Designing a nanobody against TPPP3

An exposed isoleucine, set among aspartates and lysines on a helix, marks this site on tubulin polymerization-promoting protein family member 3 (TPPP3) from jawed vertebrates.

Target: MAENSDITSLEDSFRKFAIYGDTKATGQEMTGKNWSKLCKDCKVNDGKAITGTDVDIVFSKVKAKSARVITYEEFTKALEELSAKRFKGKSKEEAYEAICKLVAGKEPVSAGITV

Starting nanobody: EVQLLESGGGEVQPGGSLRLSCAASGFTGPISFMSWYRQAPGKQREWVSTIVSSGGTEYAESVKGRFTISRDNAKNTLYLQMSSLRAEDTAVYYCAALVRDDDDDDDDDDLYFDYWGQGTLVTVKP

A model of the two together, with the target as the first chain:
């Protein structure tokens, strides 16, 4: 029930971050920079359980060899991997749901407005 | 020129041990992290383990408890101590180094460059 709704909203967030700052982007692939921004803006990177280094390592693990981008499928695998570390003490399913809720429905924070 | 050179592969009996080395040279900037990957004949490349410059480590579930990654910064050398080896560990093992590119090239991403060694073969004999 809620999982399908969260997944649809998660894919929308992936696309919004994937096109951020790139007028030619299609939203089908996400750069490492936008992945890092997603993790920061959505508080996946909380500076405690998950750091910027953790975010970089997982991007490297899920991407194809020599690629500089990840697909939506690879993105979901990256979130699943981070979820166990971000939400210790939850079941695998609960941790994944929790990290998806952090990301679902979010948009990139515009740098030119707030700071 | 950037080079990664693996060594230490060979034949070993099941339950045996090997220590792989990866000598890194030619890097002009910091290496964000170094990793071991492996590829068995006819299979896709598989991540094995990663060590970050600060010493943190991660392992694939299939090797956790049996393999230990380490790095000697003075020698600029990455190691993989493998123990309790099984037939499924037979593969060519590759060292990889990943570097952030923070050039002021006004591109909107931090680029990660993969550098790879040529591999060293580990064979676990039946």
């Amino acid at each position: 029930m809620a999982e399908n709704s969260d997944i649809t909203s998660l894919e929308d967030s992936f696309r919004k971050f994937a096109i951020y700052g790139d007028t030619k982007a299609t939203g089908q692939e996400m750069t490492g920079k936008n992945w890092s921004k997603l993790c920061k803006d959505c508080k996946v990177n909380d500076g405690k359980a998950i750091t910027g280094t953790d975010v970089d390592i997982v991007f490297s693990k899920v991407k194809a060899k020599s690629a500089r981008v990840i697909t939506y499928e690879e993105f979901t695998k990256a979130l699943e991997e981070l979820s166990a570390k971000r939400f210790k003490g939850k079941s695998k399913e609960e941790a994944y749901e929790a990290i998806c809720k952090l990301v679902a429905g979010k948009e990139p924070v515009s740098a030119g407005i707030t700071v | 020129e950037v080079q990664l050179l693996e060594s230490g592969g060979g034949e070993v009996q099941p339950g045996g041990s090997l220590r792989l080395s990866c000598a890194a040279s030619g890097f002009t900037g910091p290496i964000s992290f170094m990793s071991w990957y492996r590829q068995a004949p006819g299979k896709q490349r598989e991540w094995v383990s990663t060590i970050v410059s600060s010493g943190g480590t991660e392992y694939a579930e299939s090797v956790k408890g049996r393999f230990t990654i380490s790095r000697d910064n003075a020698k600029n050398t990455l190691y993989l101590q493998m123990s309790s080896l099984r037939a499924e560990d037979t593969a060519v093992y590759y060292c990889a180094a990943l570097v952030r590119d923070d050039d002021d090239d006004d591109d909107d991403d931090d680029l990660y460059f993969d550098y790879w060694g040529q591999g060293t073969l580990v064979t676990v004999k039946p």

All structures and binding effects here are model predictions, and experiments could disagree. Numbering is sequential along each chain, with no antibody scheme. Each variant is built on and compared with the template, meaning the best design so far.

The first variant is T50W/L111W. Binder Thr50 in CDR2 rests on that isoleucine, target Ile57, and Leu111 in CDR3 lies against target Arg68. This is expected to be a weaker binder. No reliable pose emerges, and either bulky indole might crowd the interface.

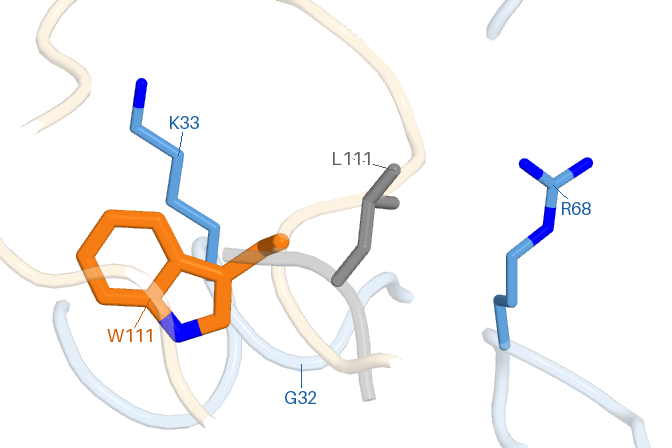
L111W beside target Gly32, Lys33 and Arg68, with the old side chain gray, the new one orange and target residues blue. Only one of the repeated predictions is pictured each time, with dashes for its possible hydrogen bonds; only those that persist from model to model count as bonds in the text.

F33D replaces a CDR1 ring that covers target Asp56, Ile57 and Ser60. A much weaker binder is expected, with no dependable pose. Aspartate probably strips the nonpolar cover from Ile57 while repelling Asp56.

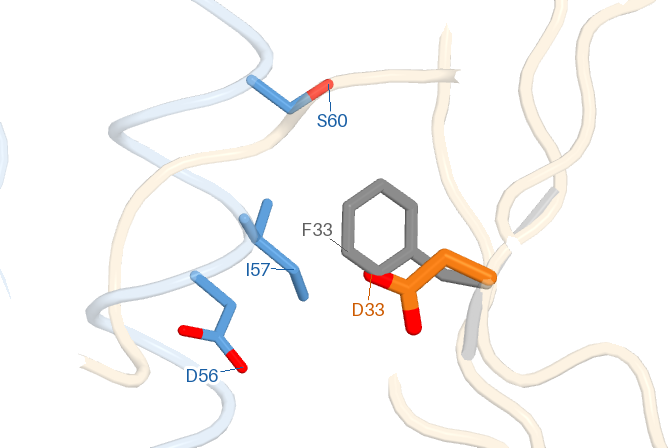
F33D overlaid on the template pose, with target Asp56, Ile57 and Ser60.

In L98Y/D107T, both in CDR3, the old leucine touches target Ser60 and the aspartate grazes target Lys33. The variant is expected to be a stronger binder and becomes the template. Binder Tyr98 stays on Ser60, while Thr107 has no lasting contact. The ring may fill the space better, though the two changes are not separated.

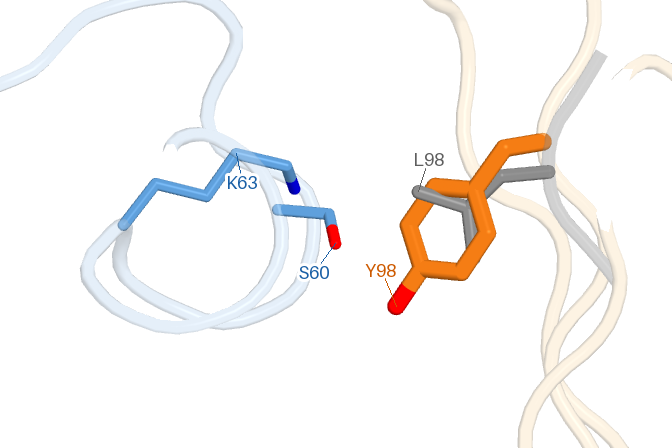
L98Y with target Ser60 and Lys63.

F33Y/Y98N/F113P/D114S alters the binder's ring over target Ile57 and its tyrosine on Ser60. It also replaces binder Phe113, against target Arg68, and Asp114, which pairs with target Lys63 and hydrogen-bonds to the Ser66 backbone. The expectation is a much weaker binder. It cannot be placed reliably, perhaps because aromatic packing and a salt bridge disappear together.

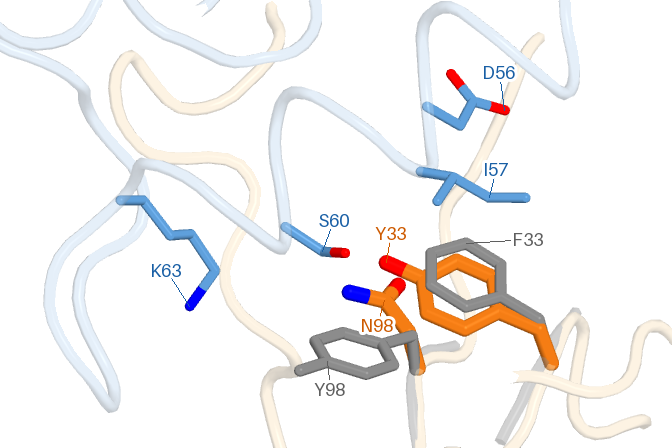
F33Y/Y98N overlaid on the template pose, with target Asp56, Ile57, Ser60 and Lys63.

Y98S alone removes the ring lying on target Ser60 and is expected to give a weaker binder. The new serine hardly reaches Ser60, and binder Asp114 loses its bond to target Ser66. This suggests that tyrosine both fills space and steadies nearby contacts.

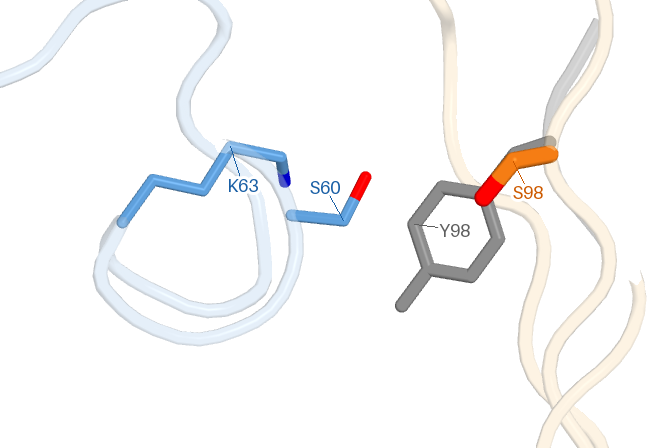
Y98S with target Ser60 and Lys63.

D108R/Y112V changes a CDR3 aspartate that brushes target Lys33 and a tyrosine that lies against target Asp56 and hydrogen-bonds to it. The result is expected to be a weaker binder. Binder Arg108 still only brushes Lys33, and Val112 keeps the packing without the bond. That loss, or positive charge near the lysine, could be responsible.

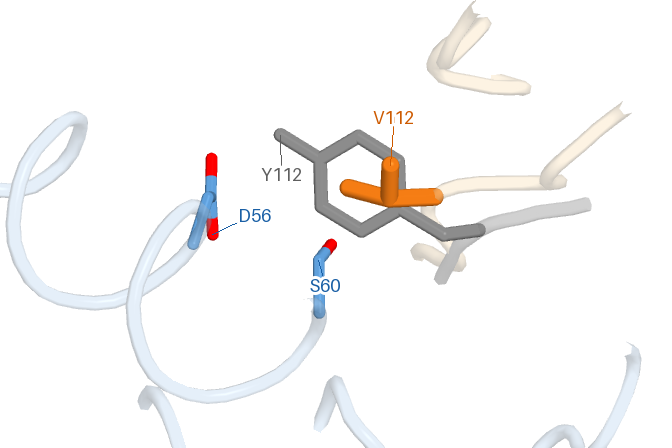
Y112V with target Asp56 and Ser60.

D108E/Y112S replaces the same neighbors of target Lys33 and Asp56. It is expected to be neither a stronger nor a weaker binder, so the template stays. Binder Glu108 makes no stable contact, and Ser112 just skims target Arg68. The tyrosine's hydrogen bond therefore seems dispensable.

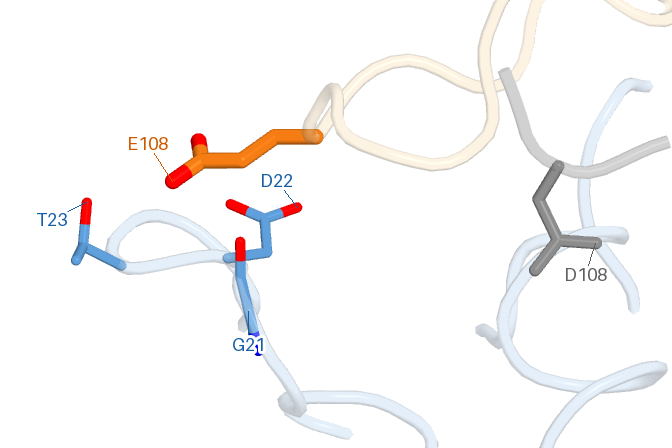
D108E with the template overlaid on the variant pose, near target Gly21, Asp22 and Thr23.

D104S/D108R/Y112V/D114E repeats the arginine and valine changes near target Lys33 and Asp56, neutralizes a CDR3 aspartate with no steady contact, and lengthens the acid holding target Lys63 and Ser66. A stronger binder is expected, and all four changes carry forward. Binder Glu114 keeps those partners, while Phe113 leaves target Arg68 and binder Glu58 approaches the like-charged target Glu81. Since D108R/Y112V alone is unfavorable, the gain appears to need D104S, D114E or both. Glutamate's longer reach is one possible reason.

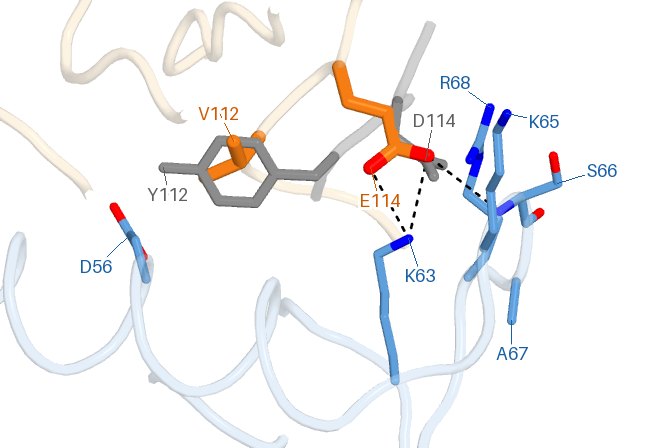
D114E/Y112V with target Asp56, Lys63, Ser66 and Arg68.

Y98F/R100K takes the hydroxyl off the ring on target Ser60 and swaps the CDR3 arginine paired with target Asp56. This variant is expected to be a weaker binder. Both contacts survive, but binder Asp109 loses its packing on target Thr31 and its backbone bond to Lys33, so even conservative changes may shift the loop.

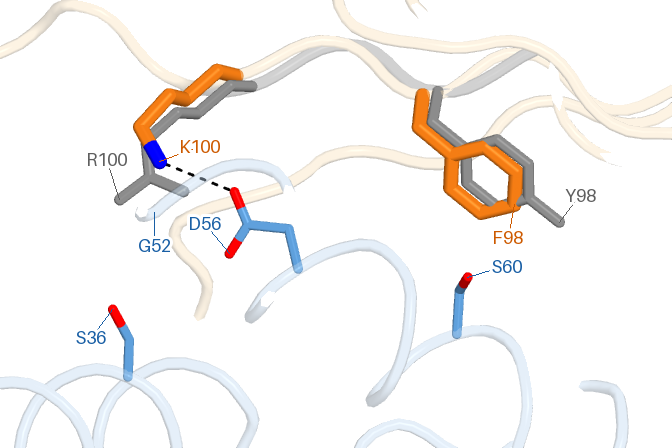
R100K/Y98F with target Ser36, Gly52, Asp56 and Ser60.

Y98K trades the ring on target Ser60 for a flexible, charged chain. That alone is expected to make a much weaker binder, and the pose becomes uncertain. Lysine lacks a flat packing face and may be repelled by target Lys63.

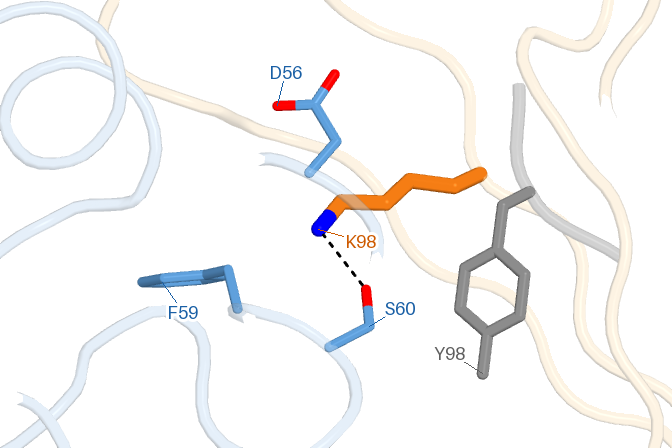
Y98K with target Asp56, Phe59 and Ser60.

S32D/Y98V/D109G/E114I changes a CDR1 serine grazing target Thr53, the tyrosine on Ser60, the aspartate at Thr31 and Lys33, and the glutamate holding Lys63 and Ser66. It is expected to be a much weaker binder. There is no trustworthy pose to interpret, but isoleucine cannot form the salt bridge and glycine may loosen CDR3.

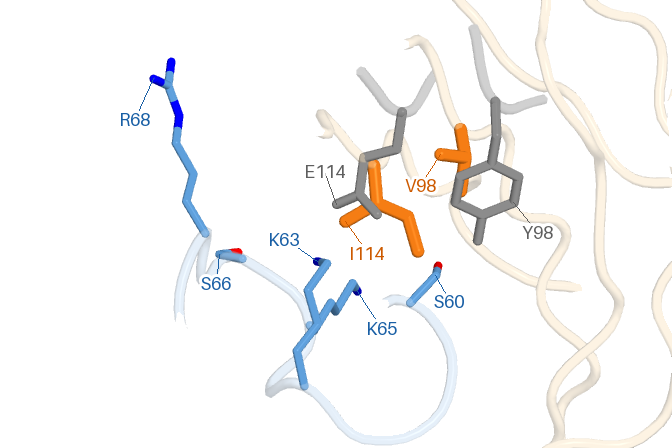
E114I/Y98V with target Ser60, Lys63, Lys65 and Ser66.

In S53R/Y98F/S104D/E114D, neither binder serine has a steady contact, while the tyrosine meets target Ser60 and the glutamate meets Lys63 and Ser66. Here a weaker binder is expected. Binder Arg53 and Asp104 remain unengaged, Phe98 stays on Ser60, and Asp109 gains a backbone bond to target Thr31. Binder Asp114 keeps Lys63 but loses Ser66. The shorter acid or the missing hydroxyl may contribute.

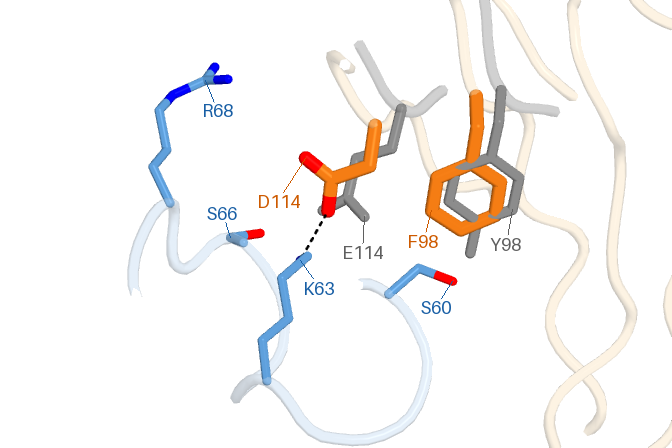
E114D/Y98F with target Ser60, Lys63, Ser66 and Arg68.

V52G/Y98W removes the CDR2 side chain on target Thr53 and enlarges the ring on Ser60. The pair is expected to yield a much weaker binder, without a settled pose. A cavity at one position or crowding at the other could explain it.

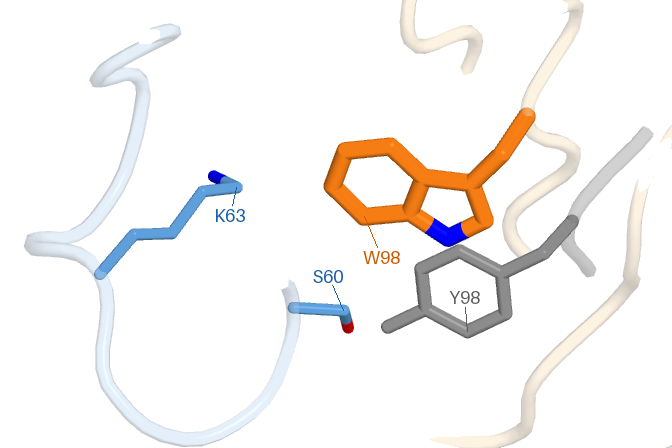
Y98W with target Ser60 and Lys63.

E58Y/S104D/V112Y/E114D replaces a CDR2 glutamate that pairs with target Lys61 and Lys85 while sitting near Asp54 and Glu81. It also reverts the unengaged serine, the valine on target Asp56 and the glutamate at Lys63. The expected result is a weaker binder. Binder Tyr58 lies on target Ile57 and Tyr112 bonds to Asp56 again, but binder Arg100 loses its salt bridge and Asp109 releases target Thr31 and Lys33. The new contacts probably fail to repay the lost charge pairs.

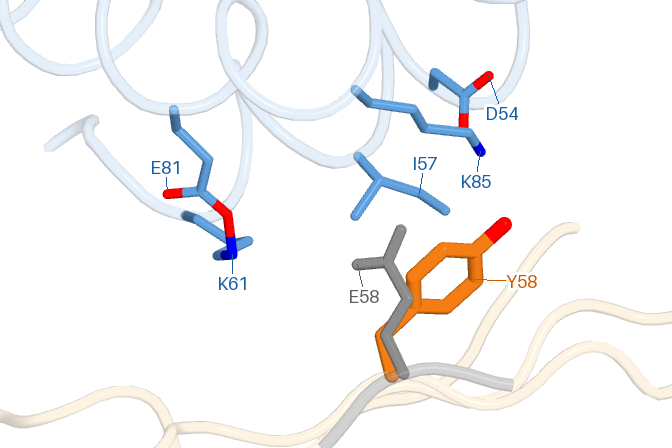
E58Y with target Asp54, Ile57, Lys61, Glu81 and Lys85.

Y98W/R100H/D106E/R108L changes the partners of target Ser60 and Asp56, plus two CDR3 residues that brush Lys33. A much weaker binder is expected. Binder Trp98 reaches target Ser60 and Lys63, but His100 scarcely meets Asp56, and Glu106 and Leu108 hold nothing. Neighboring loop contacts with target Lys33 and Arg68 also vanish. Histidine, short and mostly neutral, is probably a poor substitute for arginine.

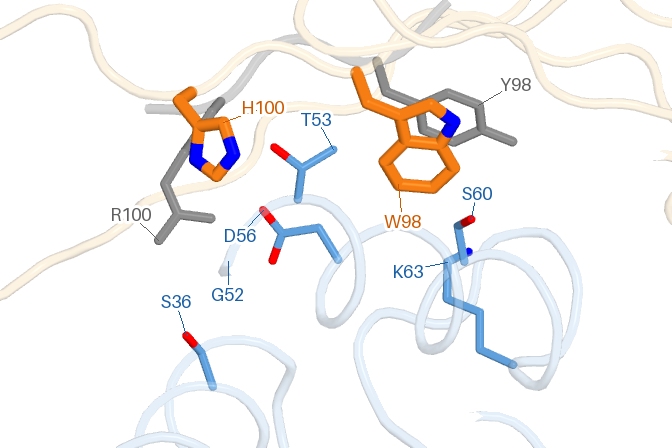
Y98W/R100H with target Thr53, Asp56, Ser60 and Lys63.

F33Y/V52I slightly enlarges the ring over target Asp56, Ile57 and Ser60 and the valine on Thr53. It is expected to be a weaker binder. Binder Tyr33 nevertheless gains hydrogen bonds to Ser60 and the Asp56 backbone, and Ile52 keeps Thr53. The contacts do not explain the result, though burying a hydroxyl can cost more than its bonds return.

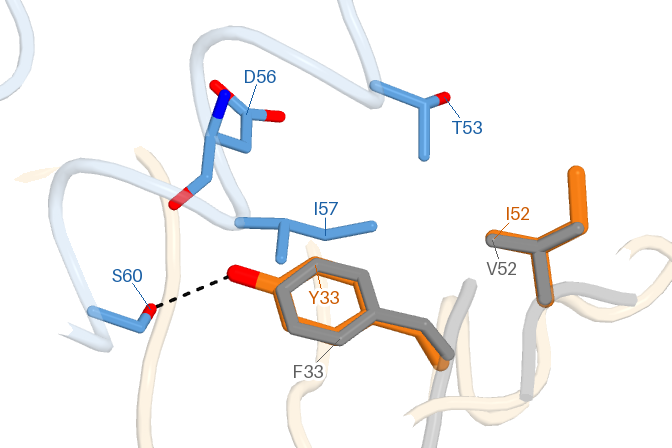
F33Y/V52I with target Thr53, Asp56, Ile57 and Ser60.

F113K replaces a CDR3 phenylalanine that no longer has a steady target contact. This is expected to be a stronger binder and becomes the template. The lysine has no lasting contact either, but the binder's Ser104 backbone now bonds to target Lys33, and Thr107 lies on target Tyr20 and bonds to its backbone. Meanwhile binder Asp109 releases target Thr31 and Lys33, and Glu114 releases Ser66. The benefit looks indirect, through a rearranged loop.

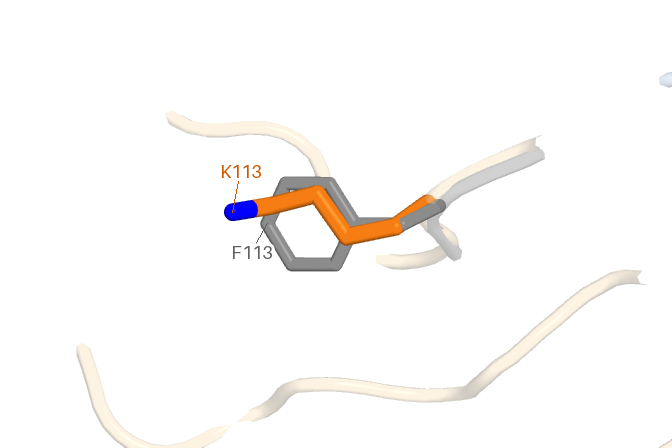
F113K, with no target residue close enough to draw.

Y98T/T107I changes the ring on target Ser60 and a threonine that touches target Tyr20 and Asn34 and hydrogen-bonds with Tyr20 and Thr31. The variant is expected to be a much weaker binder. Binder Thr98 hardly reaches Ser60, and Ile107 lies against target Gly21, Asp22, Lys33 and Asn34 without those bonds. Either loss could matter.

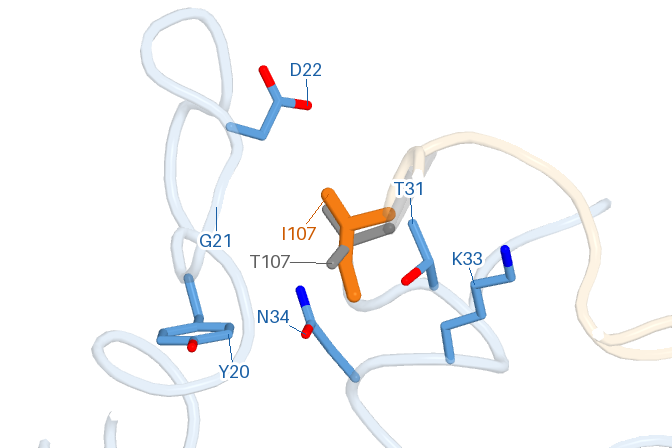
T107I with target Tyr20, Gly21, Asp22, Thr31, Lys33 and Asn34.

The best design overall carries L98Y/D104S/D107T/D108R/Y112V/F113K/D114E. Its interface is confidently modelled, and it is expected to be a much stronger binder than the starting nanobody.

Final sequence: EVQLLESGGGEVQPGGSLRLSCAASGFTGPISFMSWYRQAPGKQREWVSTIVSSGGTEYAESVKGRFTISRDNAKNTLYLQMSSLRAEDTAVYYCAAYVRDDDSDDTRDDLVKEYWGQGTLVTVKP

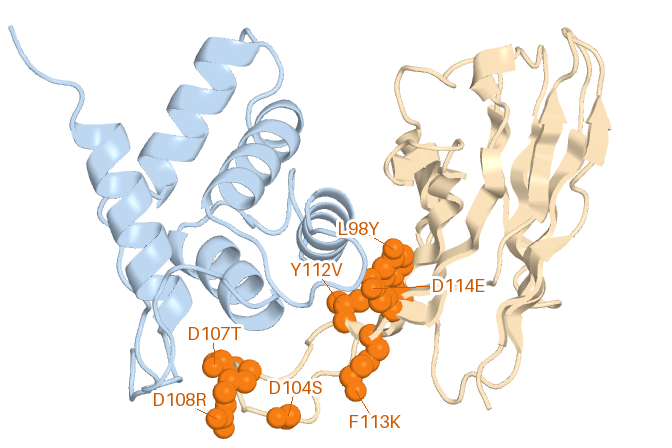
The final complex, with the target pale blue, the binder pale orange and the changed side chains as orange spheres.

For this target, the predictions favor close packing along the helix, surrounded by charge pairs. The packing comes from binder Phe33 over target Ile57, compact Thr50 and Val52 on target Ile57 and Thr53, and Tyr98 on target Ser60. Single changes support the two aromatic positions most directly. The favored charges are binder Arg100 facing target Asp56, Glu58 facing target Lys61 and Lys85, and an acid at binder position 114 facing target Lys63, although that evidence comes from combined changes.

Elsewhere in CDR3, the predictions favor lysine over phenylalanine at 113, in a less acidic loop that lets Thr107 hydrogen-bond to the backbone of target Tyr20. They argue against an acid at binder position 33 and a small or positively charged residue at 98, and more tentatively against adding tryptophans or trading salt bridges for packing.